# A nanobody against a Mycobacteriaceae monooxygenase

The target, an antibiotic biosynthesis monooxygenase from Mycobacteriaceae (possibly one domain): MSPTLLHLPILAGQTPETKEFLAELSGPRAQAYAESQRALEVGKEAWFITRSGDDDILVAYLESVDFAVALQRMSASAQPFDRWFKDRLRSCTGLDLDNPPAMSLPELAAYYTES

The starting nanobody, numbered sequentially along its chain: QVQLVESGGGPVEAGGSLRLSCAASGRTFSIGYMAWFRQAPGKEREFLSVLSWDDGSTSIADSVKGRFTMSRDPAKITVYLQMNGLKPEDTAVYYCAAIPREYTVQGDHEQWYKDWGQGTQVTVSS

The predicted pose of the binder on its target:
Amino acid sequence: MSPTLLHLPILAGQTPETKEFLAELSGPRAQAYAESQRALEVGKEAWFITRSGDDDILVAYLESVDFAVALQRMSASAQPFDRWFKDRLRSCTGLDLDNPPAMSLPELAAYYTES
Amino acid sequence: QVQLVESGGGPVEAGGSLRLSCAASGRTFSIGYMAWFRQAPGKEREFLSVLSWDDGSTSIADSVKGRFTMSRDPAKITVYLQMNGLKPEDTAVYYCAAIPREYTVQGDHEQWYKDWGQGTQVTVSS
């Protein structure tokens, strides 16, 4: 699987909503989230919130078989969890996974795994 | 911070052309993408075009495709909007904006743009 890193701006005033969204992923929606990740062939995903200047940034680290394919599958999905996930992410960051924008992904410079 | 200054606006007759400029200064290394927006009186701000600073690639909104083109001069740290076949409906204040290099996304979502110019007026007479 290949690592991918995303830096997404959190929209003004949306940091509390972003924290709530992420908490639901490890709480009441954890099973649906796991099923969705398996369908996308994402094996690991971690979410971080950090500050840059006056802005909060949502950072996603994920490991997938093919990130471009995962984006295409999520874009095409009408599954109820996937629609909820896309709506919440758009509300928090403006990222519309139904119509993914062009992305400038960070270069993977070094990677260690025990295997 | 990045400072953005637009120029090249003014009156023009329908069917005419203008080239707008946007010069960047300050922490220009932090620029990832630059874009043009416009706002007509009583309307919401409209995305027109975005340019990737690293490779110069551009995307143009469908509403102006074929008439407007975006370009850059890296030596002057400047982007341009070439506007051809101007119509009265193109009358607006035109804004330049920038997305920080650290952001993964680019596009028409104006809240992604951290730095904005003051705008330049384009007035197209019939």

Every structure and effect described here is a computed prediction, untested at the bench.

## The middle of CDR3

What do T104F, Q106L and Q111E do to the nanobody? Its Thr104 packs against target Leu6, His7 and Met103 and pairs backbones with target His7 and Ser104. Gln106 touches target Ala102, and Gln111 target Leu11. Together, the changes are predicted to destabilize the complex severely, leaving no reliable pose. Phenylalanine may be too bulky where the backbones meet.

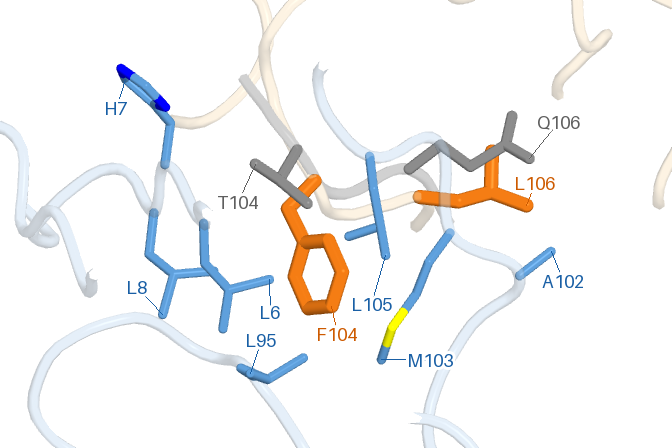
T104F and Q106L near target Leu6, His7 and Ala102, with old side chains gray, new ones orange and target residues blue. Each close-up shows one of several predicted models, with close polar atoms joined by dashes; the text counts only contacts that most of the models share.

How about Y103K, V105W and Q111Y? Tyr103 rests on target Pro9 and Ile57, Val105 on target Pro9 and Pro101, and Gln111 on target Leu11. Computed binding drops steeply, and the variant cannot be placed with confidence. Charge on a nonpolar patch or crowding by tryptophan could be responsible.

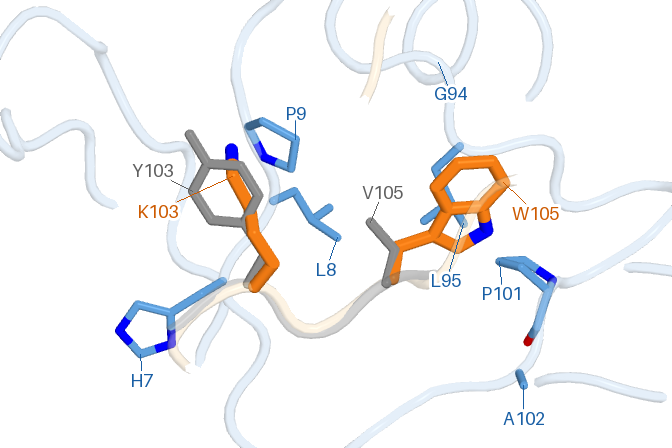
V105W and Y103K, laid onto the starting pose, near target Pro9 and Pro101.

What happens with Q106W alone, where glutamine touches only target Ala102? Predicted affinity increases, and this variant becomes the template, the design that further changes build on. Trp106 packs against target Ala102 and Met103, pairs backbones with Ala102 and hydrogen-bonds to target Ser104. The nanobody's Val105 also gains target Leu8 and Met103, suggesting that the broad ring helps seat the neighbouring loop.

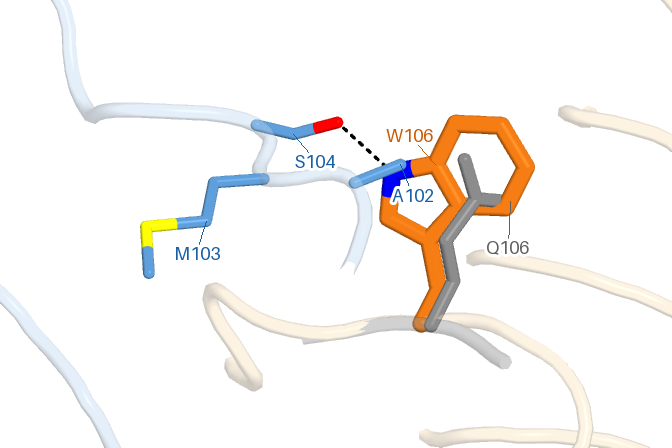
Q106W beside target Ala102, Met103 and Ser104.

And Y103W, at the tyrosine lying on target Pro9 and Ile57? The modelled interaction gets much weaker. Tryptophan keeps both partners, but the nanobody's Glu102 loses target Ser52 and Ile57, and Trp106 loses its backbone bond to target Ala102. The larger ring probably shifts the loop.

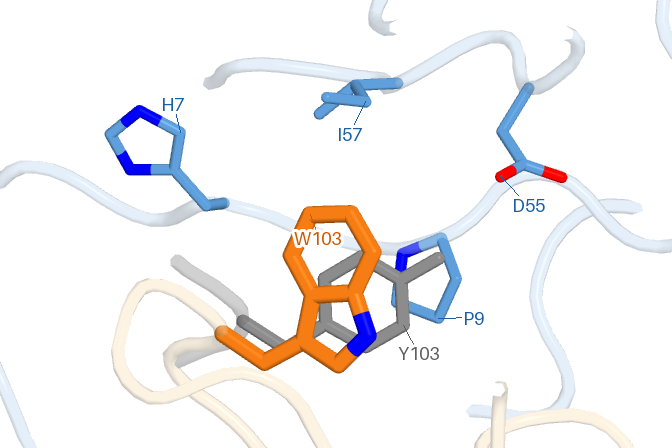
Y103W near target Pro9, Asp55 and Ile57.

What follows from T104F, V105F and W106L? Thr104 and Trp106 make the loop's backbone bonds to the target, while Val105 sits against target Leu8, Pro101 and Met103. Predicted affinity falls sharply, with no dependable pose. All three replacements are hydrophobic, so this stretch seems to need a particular shape as well as nonpolar surface.

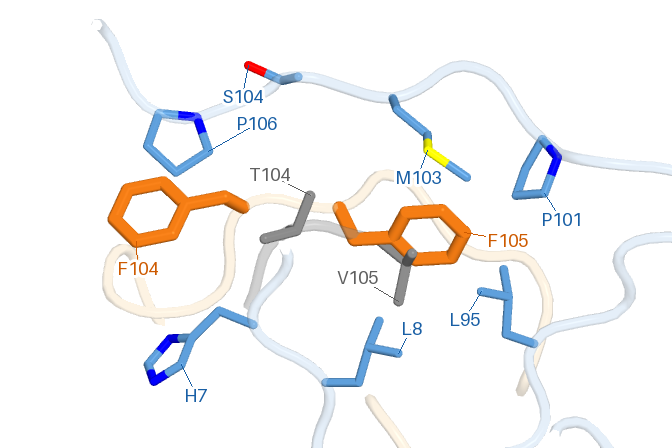
T104F and V105F near target His7, Leu8 and Met103.

## Around the target's Pro9 and Ile57

How does the template respond to Y33D, E102T and Y103F? Tyr33, in CDR1, hydrogen-bonds to target Ser104. Glu102 bonds to target Ser52 and touches target Ile57, and Tyr103 covers target Pro9 and Ile57. Computed binding goes down a long way. Phe103 keeps the ring's contacts, but Asp33 and Thr102 hardly reach the target, making those shorter side chains the likelier cause.

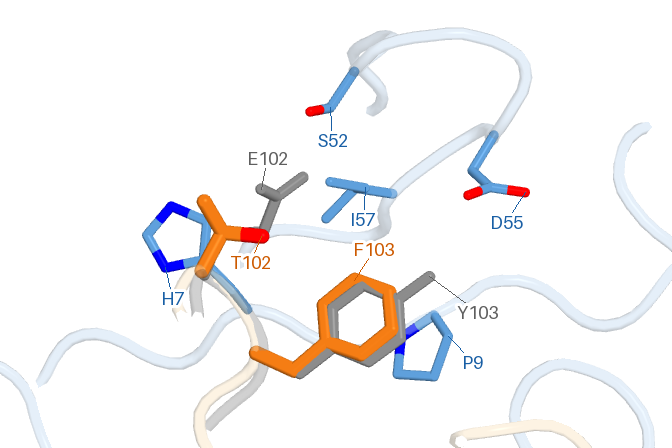
Y103F and E102T near target Pro9, Ser52 and Ile57.

What if Y103F comes with E102I and Q111G instead? These replace the same tyrosine and glutamate, plus the glutamine on target Leu11. The combination is predicted to stabilize the complex, and all three changes enter the template. Ile102 packs against target His7 and Ile57, and Phe103 adds target Leu8. Gly111 only grazes target Leu11, and the nanobody's Lys114 loses its salt bridge to target Asp55. Better nonpolar packing plausibly outweighs the lost polar bonds, though no single change can take the credit.

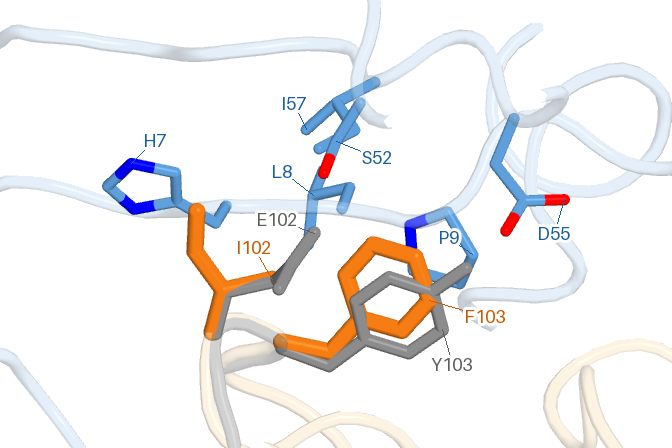
Y103F and E102I near target His7, Leu8, Pro9 and Ile57.

Where do T104S, W112E and K114R lead? Thr104 lies along target Leu6 and His7, and Lys114 touches target Asp55. Trp112 covers target Pro9, Gly94 and Pro101 and bonds to the backbone of target Thr93. The modelled interaction weakens drastically, and no trustworthy pose emerges. Trading a broad ring for a charge is the chief suspect, since the other changes are conservative.

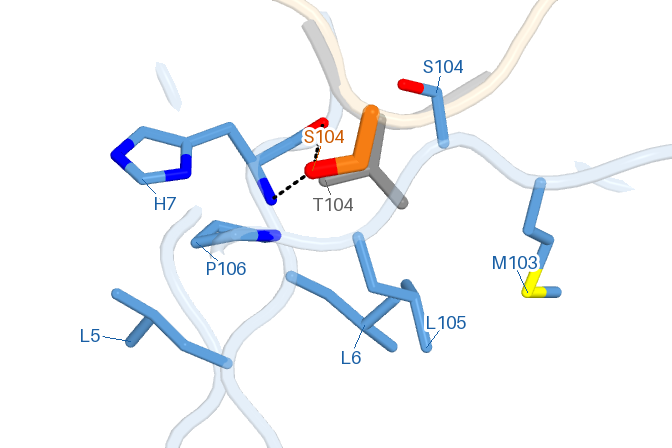
T104S near target Leu6, His7 and Ser104.

What is the effect of F103Y, V105T and G111K? Phe103 touches target Leu8, Pro9 and Ile57, Val105 nestles among target Leu8, Pro9, Pro101 and Met103, and Gly111 skims target Leu11. Predicted affinity decreases greatly. Tyr103 keeps its partners, Lys111 reaches target Leu11, and Lys114 regains its salt bridge. However, Thr105 gives up target Leu8 and Pro9 while bonding to the backbone of target Ala102, and the nanobody's Tyr33 and Trp106 lose their bonds to target Ser104. A hydroxyl may be a poor fit in valine's nonpolar niche.

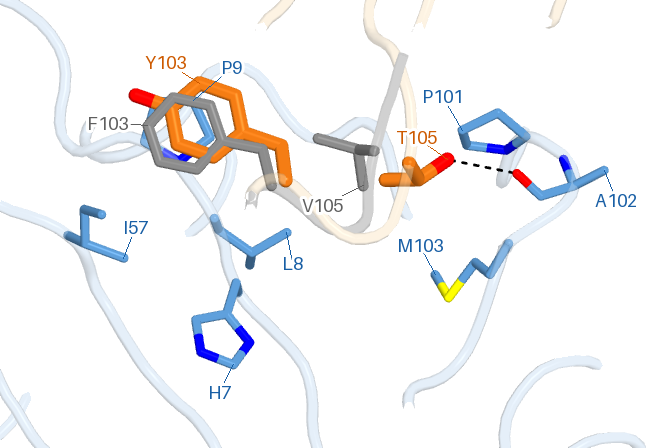
V105T and F103Y near target Leu8, Pro9 and Ala102.

And F103G, V105N and G111I, at those same three contact points? They are predicted to destabilize the complex heavily, and the model finds no convincing arrangement. Removing the ring and making position 105 polar probably strips away much of the packing on target Leu8 and Pro9.

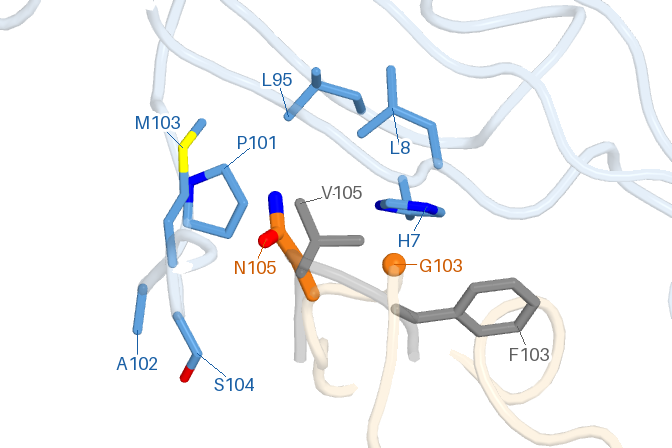
V105N and F103G, laid onto the template's pose, near target His7, Leu8 and Pro101.

## The flanks of CDR3

What comes of I99Q, P100S and R101K, where none of the old residues steadily touches the target? Computed binding goes up, making this variant the template. The new residues make no lasting contact either. Elsewhere, Thr104 swaps target Leu105 for Pro106, and Tyr33 loses its bond to target Ser104. These contacts do not explain the gain, though replacing proline might let the loop settle differently.

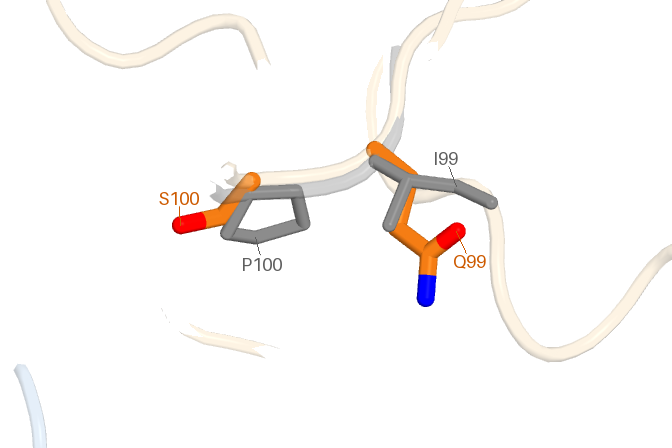
I99Q and P100S, with no target residue close enough to be drawn.

How does K114N fare, given that the lysine leans on target Asp55? Predicted affinity is essentially unchanged, and the template keeps lysine. Asn114 hydrogen-bonds to the same aspartate, so a positive charge appears dispensable here.

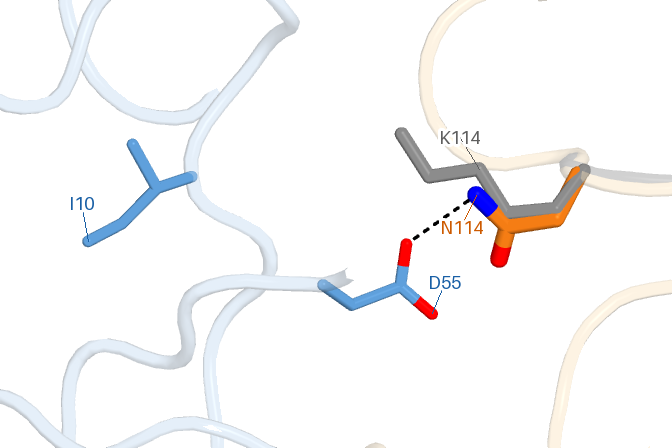
K114N near target Ile10 and Asp55.

## Along the target's His7–Pro9 strand

What about F103W, V105E and K114L? Phe103 now spans target His7, Leu8, Pro9 and Ile57, Val105 fills its nonpolar niche, and Lys114 meets target Asp55. The modelled interaction gets far weaker, without a credible pose. Burying glutamate is likely costly, and tryptophan at 103 has already been unfavorable alone.

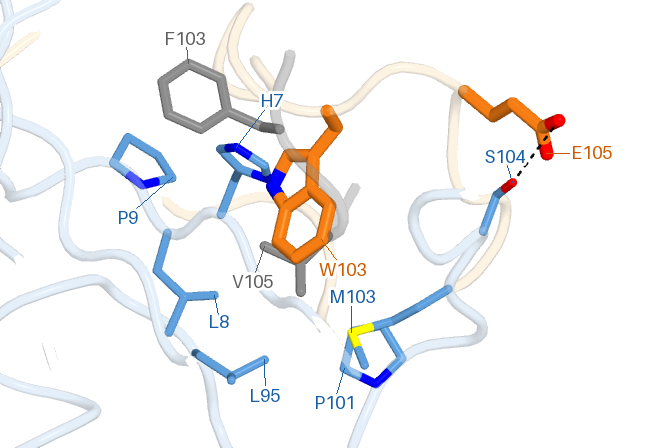
F103W and V105E near target Leu8, Pro9 and Pro101.

What do S52L, F103I and V105M bring? The nanobody's Ser52, in CDR2, only brushes target Ser104, while Phe103 and Val105 share target Leu8 and Pro9. Computed binding goes down. Leu52 stays marginal, and Met105 trades target Met103 for Leu95. Ile103 loses target His7 and Leu8, and neighbouring Ile102 loses target Ile57. A branched chain may cover this patch less well than a flat ring.

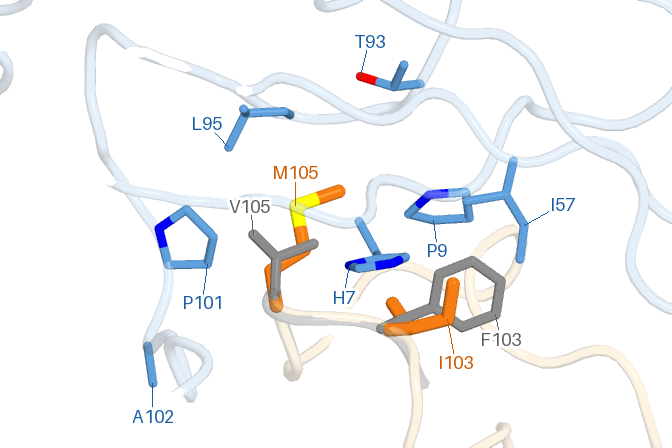
V105M and F103I near target Pro9, Ile57 and Leu95.

What does F103Y do by itself to the ring on target His7, Leu8, Pro9 and Ile57? The modelled interaction stays about as strong, and phenylalanine remains. Tyrosine keeps every partner except target His7. Its hydroxyl seems tolerated, which points to V105T or G111K as the cause of the earlier drop.

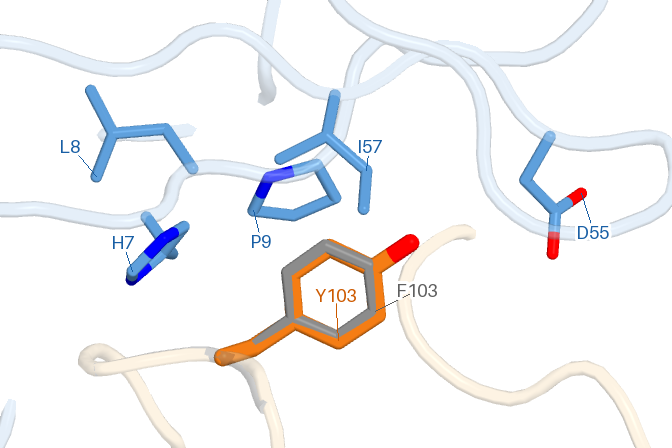
F103Y near target His7, Leu8, Pro9 and Ile57.

And F103W alone, starting from those same contacts? Predicted affinity decreases markedly. Tryptophan retains them all and even adds target Asp55, while Thr104 moves from target Pro106 back to Leu105. The contacts alone do not account for the loss, but both single changes to tryptophan here suggest that the double ring is too large.

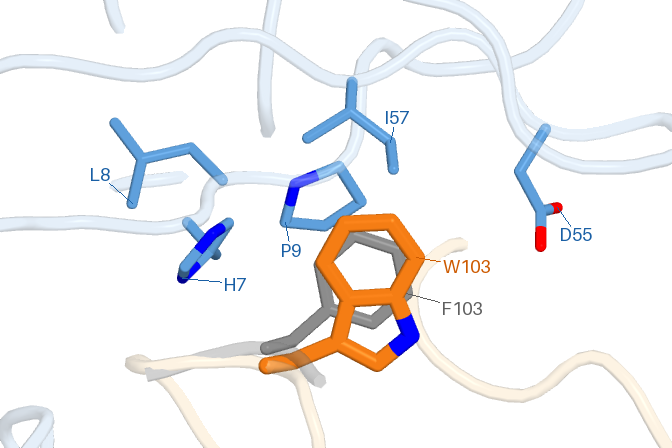
F103W near target Pro9, Asp55 and Ile57.

How do I102E, T104S and W106R play out? Ile102 packs on target His7 and Ile57, Thr104 on target Leu6, His7 and Pro106, and Trp106 on target Ala102 and Met103. The variant is predicted to destabilize the complex substantially. Glu102 exchanges its packing for a bond to target Ser52, Ser104 on the nanobody loses target Pro106, and Arg106 keeps only the backbone bond to target Ala102. The backbone pairing survives, so it apparently needs side-chain packing to support it.

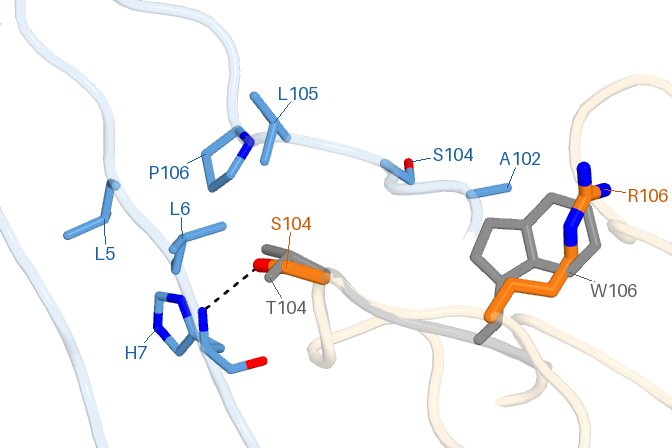
T104S and W106R near target His7, Ala102 and Pro106.

## What this target wants

The best design carries I99Q, P100S, R101K, E102I, Y103F, Q106W and Q111G. Its interface is modelled with confidence, and its predicted affinity is far above that of the start.

Its sequence: QVQLVESGGGPVEAGGSLRLSCAASGRTFSIGYMAWFRQAPGKEREFLSVLSWDDGSTSIADSVKGRFTMSRDPAKITVYLQMNGLKPEDTAVYYCAAQSKIFTVWGDHEGWYKDWGQGTQVTVSS

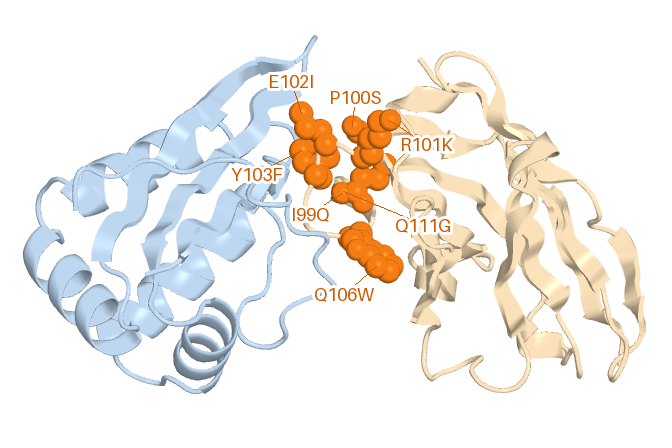
The whole final complex, with the target pale blue, the nanobody pale orange and side chains that differ from the start as orange spheres.

The predictions favor a CDR3 that pairs backbones with target His7, Ala102 and Ser104, supported by closely fitted, mostly nonpolar side chains. On the nanobody, that means isoleucine at 102, phenylalanine or tyrosine at 103, threonine at 104, valine at 105 and tryptophan at 106. His109 and Trp112 extend the interface over target Leu11, Gly94 and Pro101. The support is clearest at 103 and 106, where changes were made singly, and is more tentative elsewhere.

The nanobody's position 114 accepts lysine or asparagine, and positions 99–101 are worth varying despite having no steady target contact. The predictions argue against tryptophan at 103 and, through combined changes, against removing the ring at 103, 106 or 112, replacing Thr104, or putting polar or bulky residues at 105.